Scientist: The target is an ankyrin repeat domain-containing protein from Nocardiaceae: MTEPTPSDLTALRARAAGGDQDAIDELVEQGTVDDLRSLAAAGNSDAVDMLVERAGEREDRDELQRLAAGGSQDAADILEELDG

The starting design is an antibody Fv: VH: QVQLQQSDAELVKPGASVKISCKASGYTFTKHWMHWAKQKPEQGLEWIGYIAIKDGDTKYNEKFKGKATLTADKSSSTAYMQLNSLTSEDSAVYFCKRPPPSHWGQGTTLTVSS VL: DIQMTQSPASLSVSVGETVTITCRASENIRYRLAWYQQKQGKSPQLLVYAASSLADGVPSRFSGSGSGTQYSLKINSLQSEDFGSYYCQHRYNSILTFGGGTRLEIK

Co-folded model of the target and the binder:
């Protein structure tokens, strides 16, 4: 699968805003960090899981701390691994 | 940049022990755990265990309890894996691996030959 | 314990073809999946993390997808440098679980 173009994401965002669950699911897999943060804020647990995995590989400690404070045990575990 | 430099290949006799090293550079050694994995020729990867460098806590795959012992020396930024009571089944390439952000050592080939 | 079943075990393909490798998990692994490429005699190299995110420097002909229990790595327009072995890896509770691997041979 190639990386989505900006217009592809625009279409997905419009459909997701309308409540299309297939678009929401696709946005979790292909969206930007900002897309994922918006979905996570709206209660999407898959978006939280995706943010955690991306933050771990990027060594984004600030994001991991925010996700752990928000209740993600996986984020807390990864943060522990990053602190030795 | 991050580098995990492992010790040279070993040729040993059955029944012996060996200690493989993994020297870390390019990051704060105590800020990341270290994993170890085994790869037999023409076969897949097996997770051996990890060591939490800061406090020395370890966890082992059940298959490797009693076979492998993981340690670390903070002053030299080096992780170690000792393998005991070697048999031909222990002949493999062994890797150290940092958890995300992921990095692997170059591998250490162990040959156990009678 | 999580079981990771990777298929196919091996594959012979020509340059320019498209290849798909799959990993099936015994339970929902929630995107906690990475793909590695390992060339003969070398250490594994990260291709994809978080199921679908390309690692830095990885060509766009590689892509990962999937959710729940089934994940895939796709290689479009296969190049001669893509031969080697591919592994999926699951991470949970600091335990690593590897798929059995796929050996990709170039015809």
């Amino acid at each position: 699968m190639t990386e989505p173009t900006p217009s592809d994401l625009t279409a997905l965002r419009a459909r997701a805003a309308g409540g299309d669950q297939d678009a929401i699911d696709e946005l979790v897999e292909q969206g930007t960090v900002d897309d994922l943060r918006s979905l996570a804020a709206a209660g999407n647990s898959d978006a939280v899981d995706m943010l955690v995995e991306r933050a771990g590989e990027r060594e984004d400690r600030d994001e991991l701390q925010r996700l752990a404070a928000g209740g993600s045990q996986d984020a807390a575990d990864i943060l522990e691994e990053l602190d030795g | 940049q991050v580098q995990l430099q492992q010790s040279d290949a070993e040729l040993v006799k059955p029944g012996a022990s060996v200690k493989i090293s993994c020297k870390a550079s390019g990051y704060t050694f105590t800020k990341h755990w270290m994993h170890w994995a085994k790869q037999k020729p023409e076969q897949g990867l097996e997770w051996i265990g990890y060591i939490a460098i800061k406090d020395g806590d370890t966890k082992y795959n059940e298959k490797f309890k009693g076979k492998a012992t993981l340690t670390a020396d903070k002053s030299s930024s080096t992780a170690y894996m000792q393998l005991n009571s070697l048999t031909s089944e222990d002949s493999a390439v062994y890797f150290c691996k940092r958890p995300p952000p992921s990095h692997w050592g170059q591998g250490t080939t162990l040959t156990v030959s009678s | 314990d999580i079981q990771m079943t990777q298929s196919p075990a091996s594959l012979s393909v020509s340059v320019g073809e498209t290849v798909t490798i799959t990993c099936r998990a015994s339970e929902n692994i929630r995107y906690r999946l990475a793909w590695y490429q390992q060339k003969q005699g070398k250490s594994p190299q990260l291709l994809v993390y978080a199921a679908s995110s390309l690692a830095d420097g990885v060509p766009s002909r590689f892509s990962g997808s999937g959710s729940g229990t089934q994940y895939s790595l796709k290689i479009n327009s296969l190049q001669s440098e893509d031969f080697g072995s591919y592994y999926c890896q699951h991470r949970y509770n600091s335990i690593l679980t590897f798929g059995g691997g796929t050996r990709l041979e170039i015809k």

How does it sit?

Colleague: Every structure and outcome here is computed, with nothing measured in a lab. H: and L: mark the binder's heavy and light chains, and unprefixed residues are the target's. Numbering runs sequentially along each chain.

The Fv covers an acidic, mostly helical surface. H:Trp33 lies against Glu80, Glu81 and Gly84, while CDR-H3 meets Glu57 and Glu59. L:Arg32 forms a salt bridge with Asp74, and L:Arg91 pairs with both Asp74 and Glu53. This design is our reference until a mutant beats it.

Scientist: For tighter predicted binding, is it worth synthesizing a mutant with asparagine in place of H:Thr30, phenylalanine in place of L:Arg30 and aspartate in place of L:Ser53?

Colleague: No, it's predicted to bind worse. L:Arg30 originally rests on Asp49, and L:Ser53 hydrogen-bonds to Arg54. The mutant has no reliable pose, so the cause is unclear.

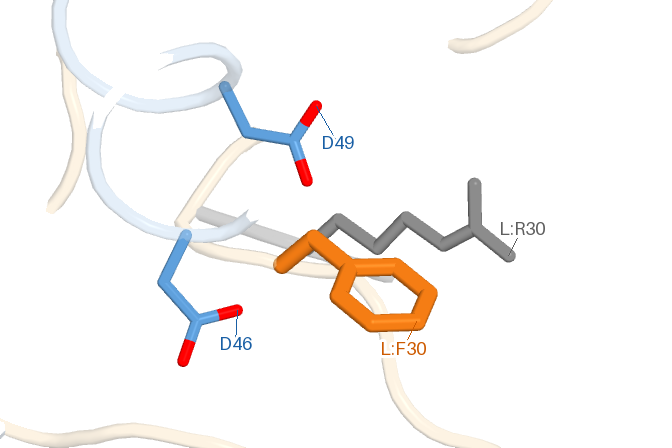
Phenylalanine in place of L:Arg30 near Asp46 and Asp49, with the old side chain gray, the new orange and target residues blue. Only one of the repeated predictions is pictured each time, with dashes for its possible hydrogen bonds; the discussion ignores those that don't recur across predictions.

Scientist: Is histidine in place of H:Trp33, with asparagine in place of L:Arg30, an upgrade?

Colleague: No, it's a large predicted downgrade. Shrinking the ring against Glu81 and removing a positive charge near Asp49 could both hurt, but the mutant can't be placed with confidence.

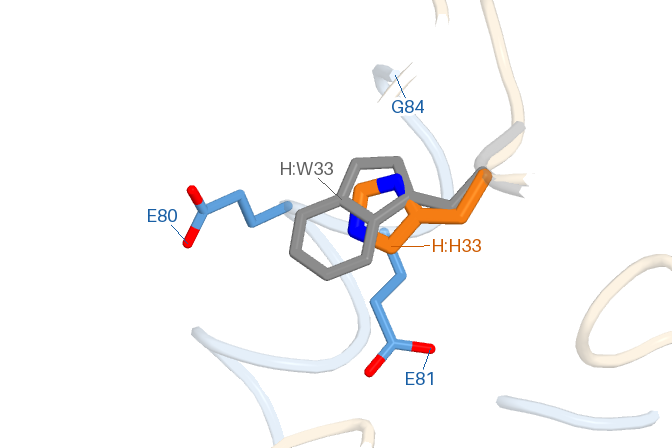
Histidine in place of H:Trp33, overlaid on the reference pose by Glu80, Glu81 and Gly84.

Scientist: Would alanine in place of H:Pro101 disrupt binding?

Colleague: No, it enhances predicted binding and becomes the reference. The alanine keeps proline's contact with Glu59, touches Glu57 and adds a backbone hydrogen bond to Glu59. Proline lacks an amide hydrogen, so freeing this CDR-H3 backbone plausibly helps. H:Arg98 also gains a salt bridge to Glu59, though H:Ser102 loses its bonds to Glu57.

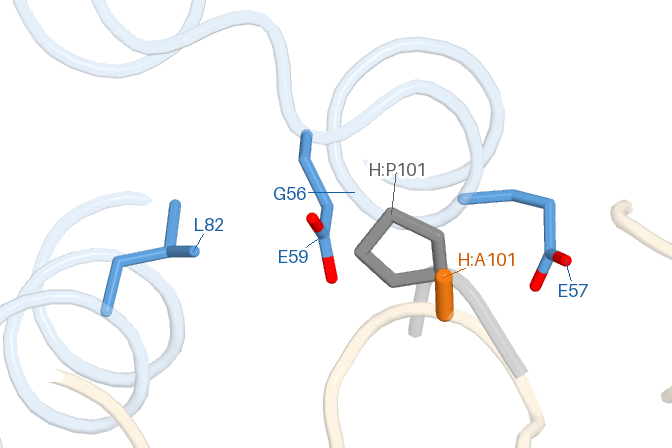
Alanine in place of H:Pro101, near Glu57 and Glu59.

Scientist: Is leucine in place of H:Pro100, with alanine in place of L:Arg30, worth making?

Colleague: No, expect far weaker binding. The proline sits against Gly56, Glu59, Ile78 and Leu82, and the arginine now pairs with Asp46 and Asp49. Alanine can't make those salt bridges, but without a dependable pose, blame is uncertain.

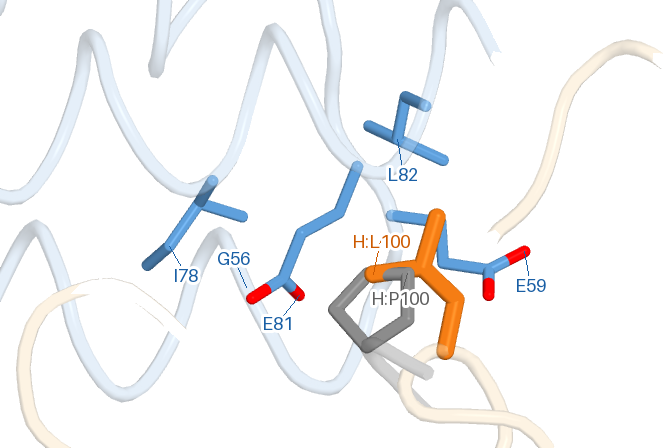
Leucine in place of H:Pro100, overlaid on the reference pose by Gly56, Ile78 and Leu82.

Scientist: Do glutamate in place of H:Thr30, tyrosine in place of H:Asp55 and alanine in place of L:Ser53 improve on the reference?

Colleague: No, they're a steep downgrade in the prediction. All three positions hardly reach the target, before or after. The damage may be indirect, since H:Trp33 loses its backbone bond with Glu81 and its contact with Gly84.

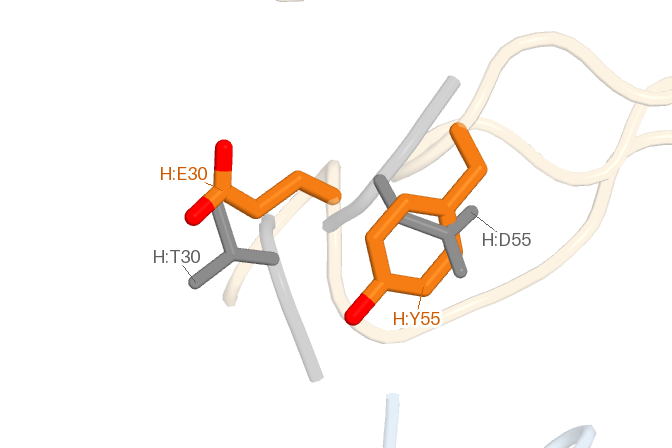
Glutamate in place of H:Thr30 and tyrosine in place of H:Asp55, with no target residue close enough to draw.

Scientist: Would tyrosine in place of H:Pro100 and lysine in place of L:Arg32 disrupt binding?

Colleague: No, modelled binding improves, and both carry forward. Tyrosine keeps the contacts with Gly56, Ile78 and Leu82 and adds a hydrogen bond to Glu81, suiting a greasy patch with an acidic rim. In CDR-L1, lysine keeps the Asp74 salt bridge and trades the one with Asp49 for Glu53. Either edit could be responsible.

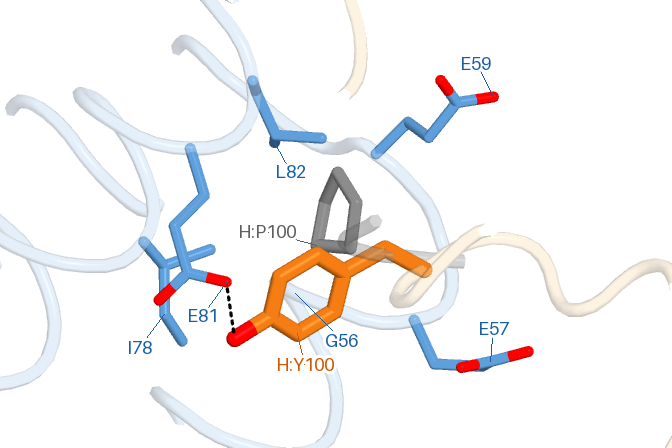
Tyrosine in place of H:Pro100, near Gly56, Ile78, Glu81 and Leu82.

Scientist: Should I synthesize arginine in place of L:Lys32 with phenylalanine in place of L:Ser53?

Colleague: No, predicted binding is worse. Phenylalanine reaches Val33 and Leu36 but gives up serine's hydrogen bond to Arg54. Arginine holds Asp74 without bridging to Glu53. The added packing apparently doesn't cover the losses.

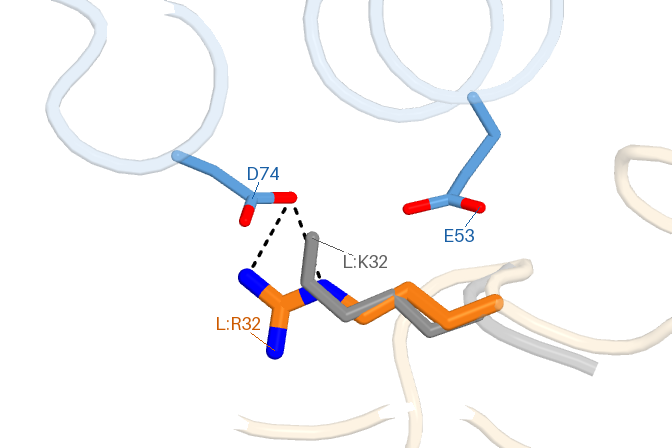
Arginine in place of L:Lys32, beside Glu53 and Asp74.

Scientist: Is it an upgrade to put asparagine in place of H:Pro99, glycine in place of H:Ala101 and arginine in place of L:Ser52?

Colleague: Yes, it's a predicted upgrade, and our new reference. In CDR-L2, serine bonds only to Glu29's backbone, whereas arginine reaches the backbones of Val28, Glu29 and Gly31 and lies against Gln30 and Met50. Its length and multiple donors suit backbone carbonyls. Asparagine hydrogen-bonds to Glu81, which proline only grazes, and glycine keeps a backbone bond to Glu57. No single edit can take the credit.

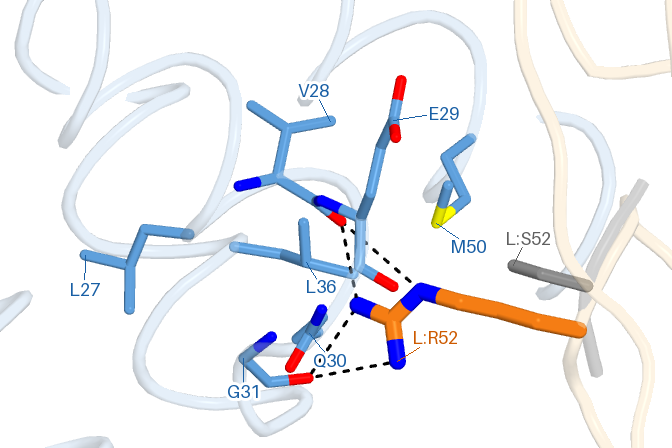
Arginine in place of L:Ser52, near Val28, Glu29, Gly31 and Met50.

Scientist: Would tryptophan in place of H:Tyr100, with alanine in place of L:Arg30, disrupt binding?

Colleague: Yes, computed binding suffers. Tryptophan still covers Gly56 and Ile78, and bonds to Glu81. However, alanine forfeits salt bridges to Asp49 and Asp74, and L:Lys32 loses its bridge to Glu53, so lost charge pairing may be the cause.

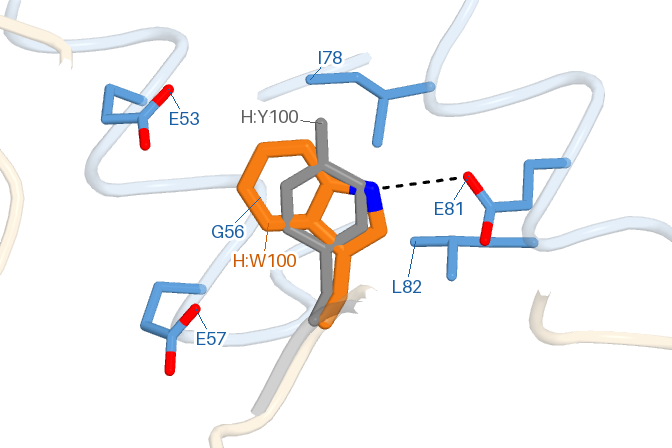
Tryptophan in place of H:Tyr100, near Glu53, Ile78 and Glu81.

Scientist: Is a mutant with methionine in place of H:Lys31, glutamate in place of L:Tyr31 and aspartate in place of L:Ser53 worth synthesizing?

Colleague: No, it's expected to bind far worse. Aspartate gains a salt bridge to Arg54, but methionine loses touch with Leu82, and tyrosine's packing against Val28, Asp46 and Met50 disappears. Glutamate probably suits that partly greasy, partly acidic patch poorly.

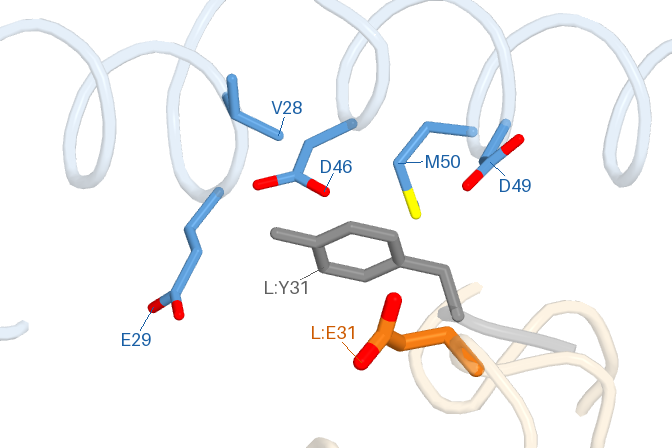
Glutamate in place of L:Tyr31, near Val28, Asp46 and Met50.

Scientist: Is phenylalanine in place of H:Tyr100, with proline in place of L:Ala50, an upgrade?

Colleague: No, it's a major predicted downgrade, and no trustworthy pose emerges. The alanine nestles against Glu53 and Arg54. Proline might distort CDR-L2 there, though that is conjecture.

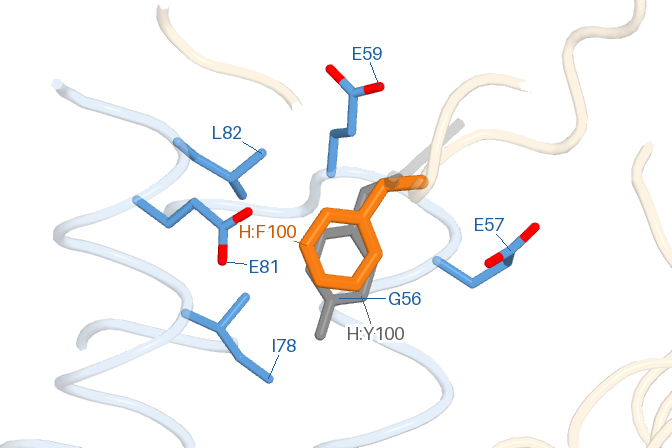
Phenylalanine in place of H:Tyr100, near Gly56, Ile78 and Glu81.

Scientist: Would lysine in place of H:Ser102 and arginine in place of L:Lys32 disrupt binding?

Colleague: Yes, predicted binding weakens. Serine's hydrogen bonds to Glu57 vanish, and the new lysine finds no stable partner, so positive charge alone seems insufficient. Arginine again misses the Glu53 salt bridge.

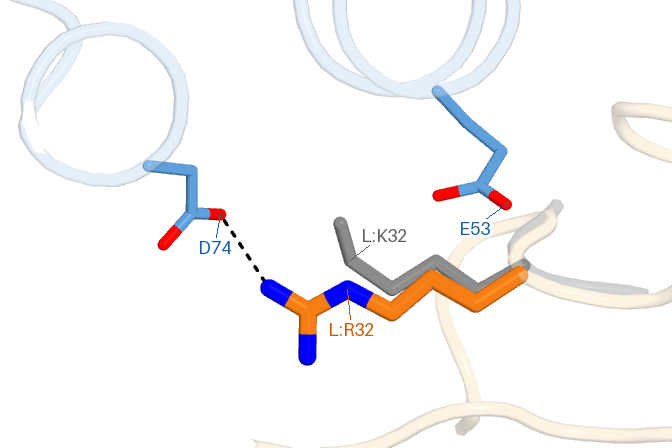
Arginine in place of L:Lys32, with Glu53 and Asp74.

Scientist: Is glutamate in place of H:Ser102, with isoleucine in place of L:Ala50, worth making?

Colleague: No, modelled binding is far worse. Glutamate keeps the backbone bond to Glu57 but loses serine's side-chain bond. Isoleucine contacts Met50 and Glu53 but no longer Arg54. Charge repulsion or extra bulk could be at fault.

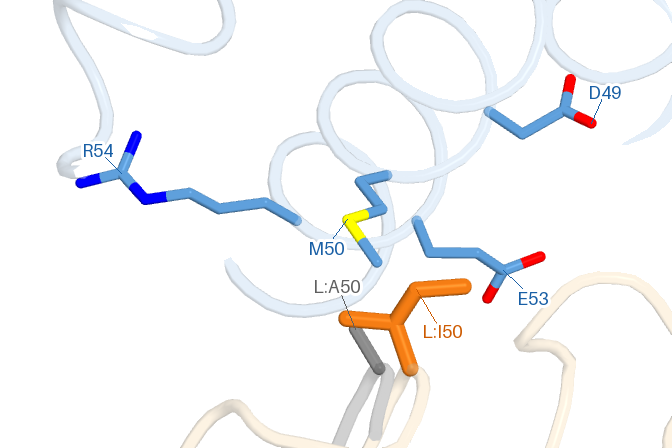
Isoleucine in place of L:Ala50, near Met50, Glu53 and Arg54.

Scientist: Does histidine in place of H:Trp33, with phenylalanine in place of H:Tyr100, beat the reference?

Colleague: No, it's a sideways move in the prediction, so the reference stays. Histidine still meets Glu81, and phenylalanine covers Gly56 and Ile78. H:Asn99 loses its Glu81 bond, while H:Lys31 and H:Lys54 gain salt bridges to Asp83. This hints that the earlier losses with these rings owe more to their partner edits, although histidine's background differs.

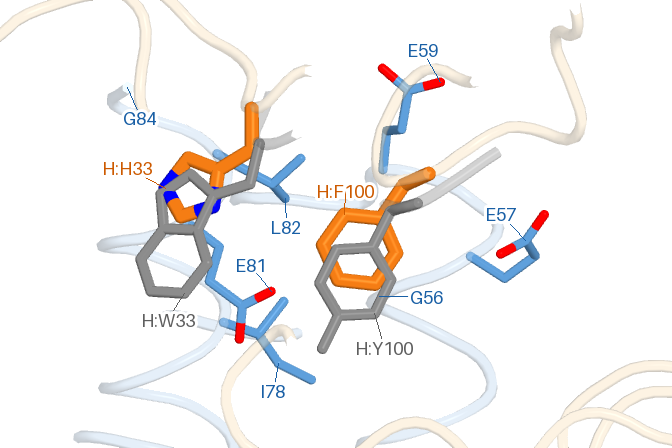
Phenylalanine in place of H:Tyr100 and histidine in place of H:Trp33, near Ile78, Glu81 and Gly84.

Scientist: Would aspartate in place of H:Gly101 disrupt binding?

Colleague: Yes, it's predicted to. Backbone bonding to Glu57 survives, but the new carboxylate sits close to Glu59 and probably repels it. H:Lys31 and H:His32 also lose contact with Leu82.

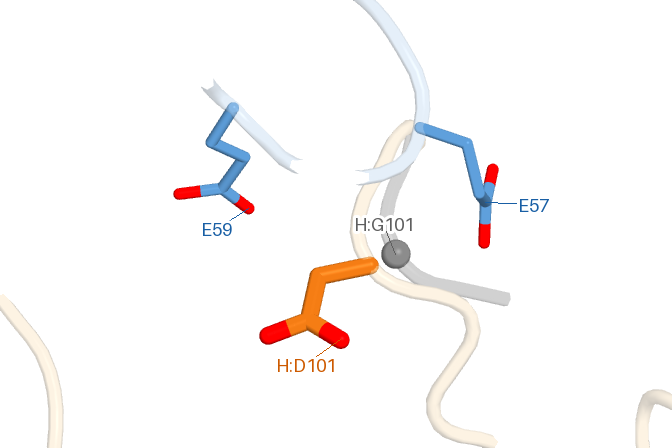
Aspartate in place of H:Gly101, beside Glu57 and Glu59.

Scientist: Which design comes out best?

Colleague: The reference carrying H:Asn99, H:Tyr100, H:Gly101, L:Lys32 and L:Arg52. Its interface is confidently modelled, and it's predicted to bind far better than the start: VH: QVQLQQSDAELVKPGASVKISCKASGYTFTKHWMHWAKQKPEQGLEWIGYIAIKDGDTKYNEKFKGKATLTADKSSSTAYMQLNSLTSEDSAVYFCKRNYGSHWGQGTTLTVSS VL: DIQMTQSPASLSVSVGETVTITCRASENIRYKLAWYQQKQGKSPQLLVYAARSLADGVPSRFSGSGSGTQYSLKINSLQSEDFGSYYCQHRYNSILTFGGGTRLEIK

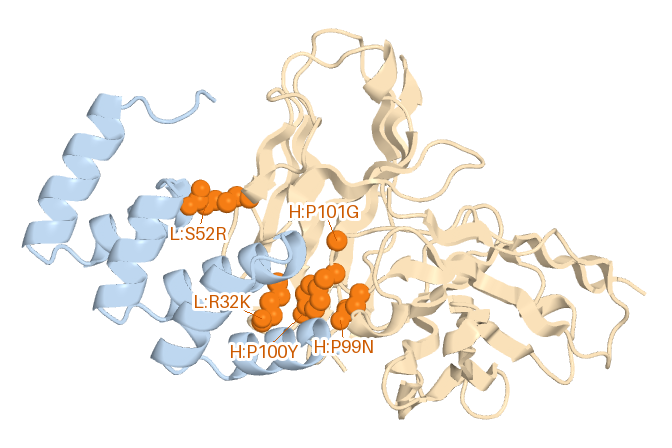
The final complex, with the target pale blue, the binder pale orange and side chains that differ from the start as orange spheres.

Scientist: So what does this target want from a binder?

Colleague: The predictions favor well-placed positive charges and hydrogen-bond donors: L:Arg30 by Asp49 and Asp74, L:Lys32 between Glu53 and Asp74, L:Arg91 by Glu53 and Glu57, H:Arg98 by Glu59, H:Asn99 by Glu81, and L:Arg52 along the backbone around Glu29. They favor aromatic rings at H:100 over Ile78, H:33 against Glu81 and L:31 over Val28 and Met50. Small residues suit L:50, H:101 and H:102, the latter two bonding to Glu57.

They disfavor proline or aspartate at H:101, the only position tested alone. With less certainty, since those edits come in combinations, they also argue against removing L:Arg30, enlarging L:Ala50, replacing L:Ser53, or putting acids at L:31 and H:102.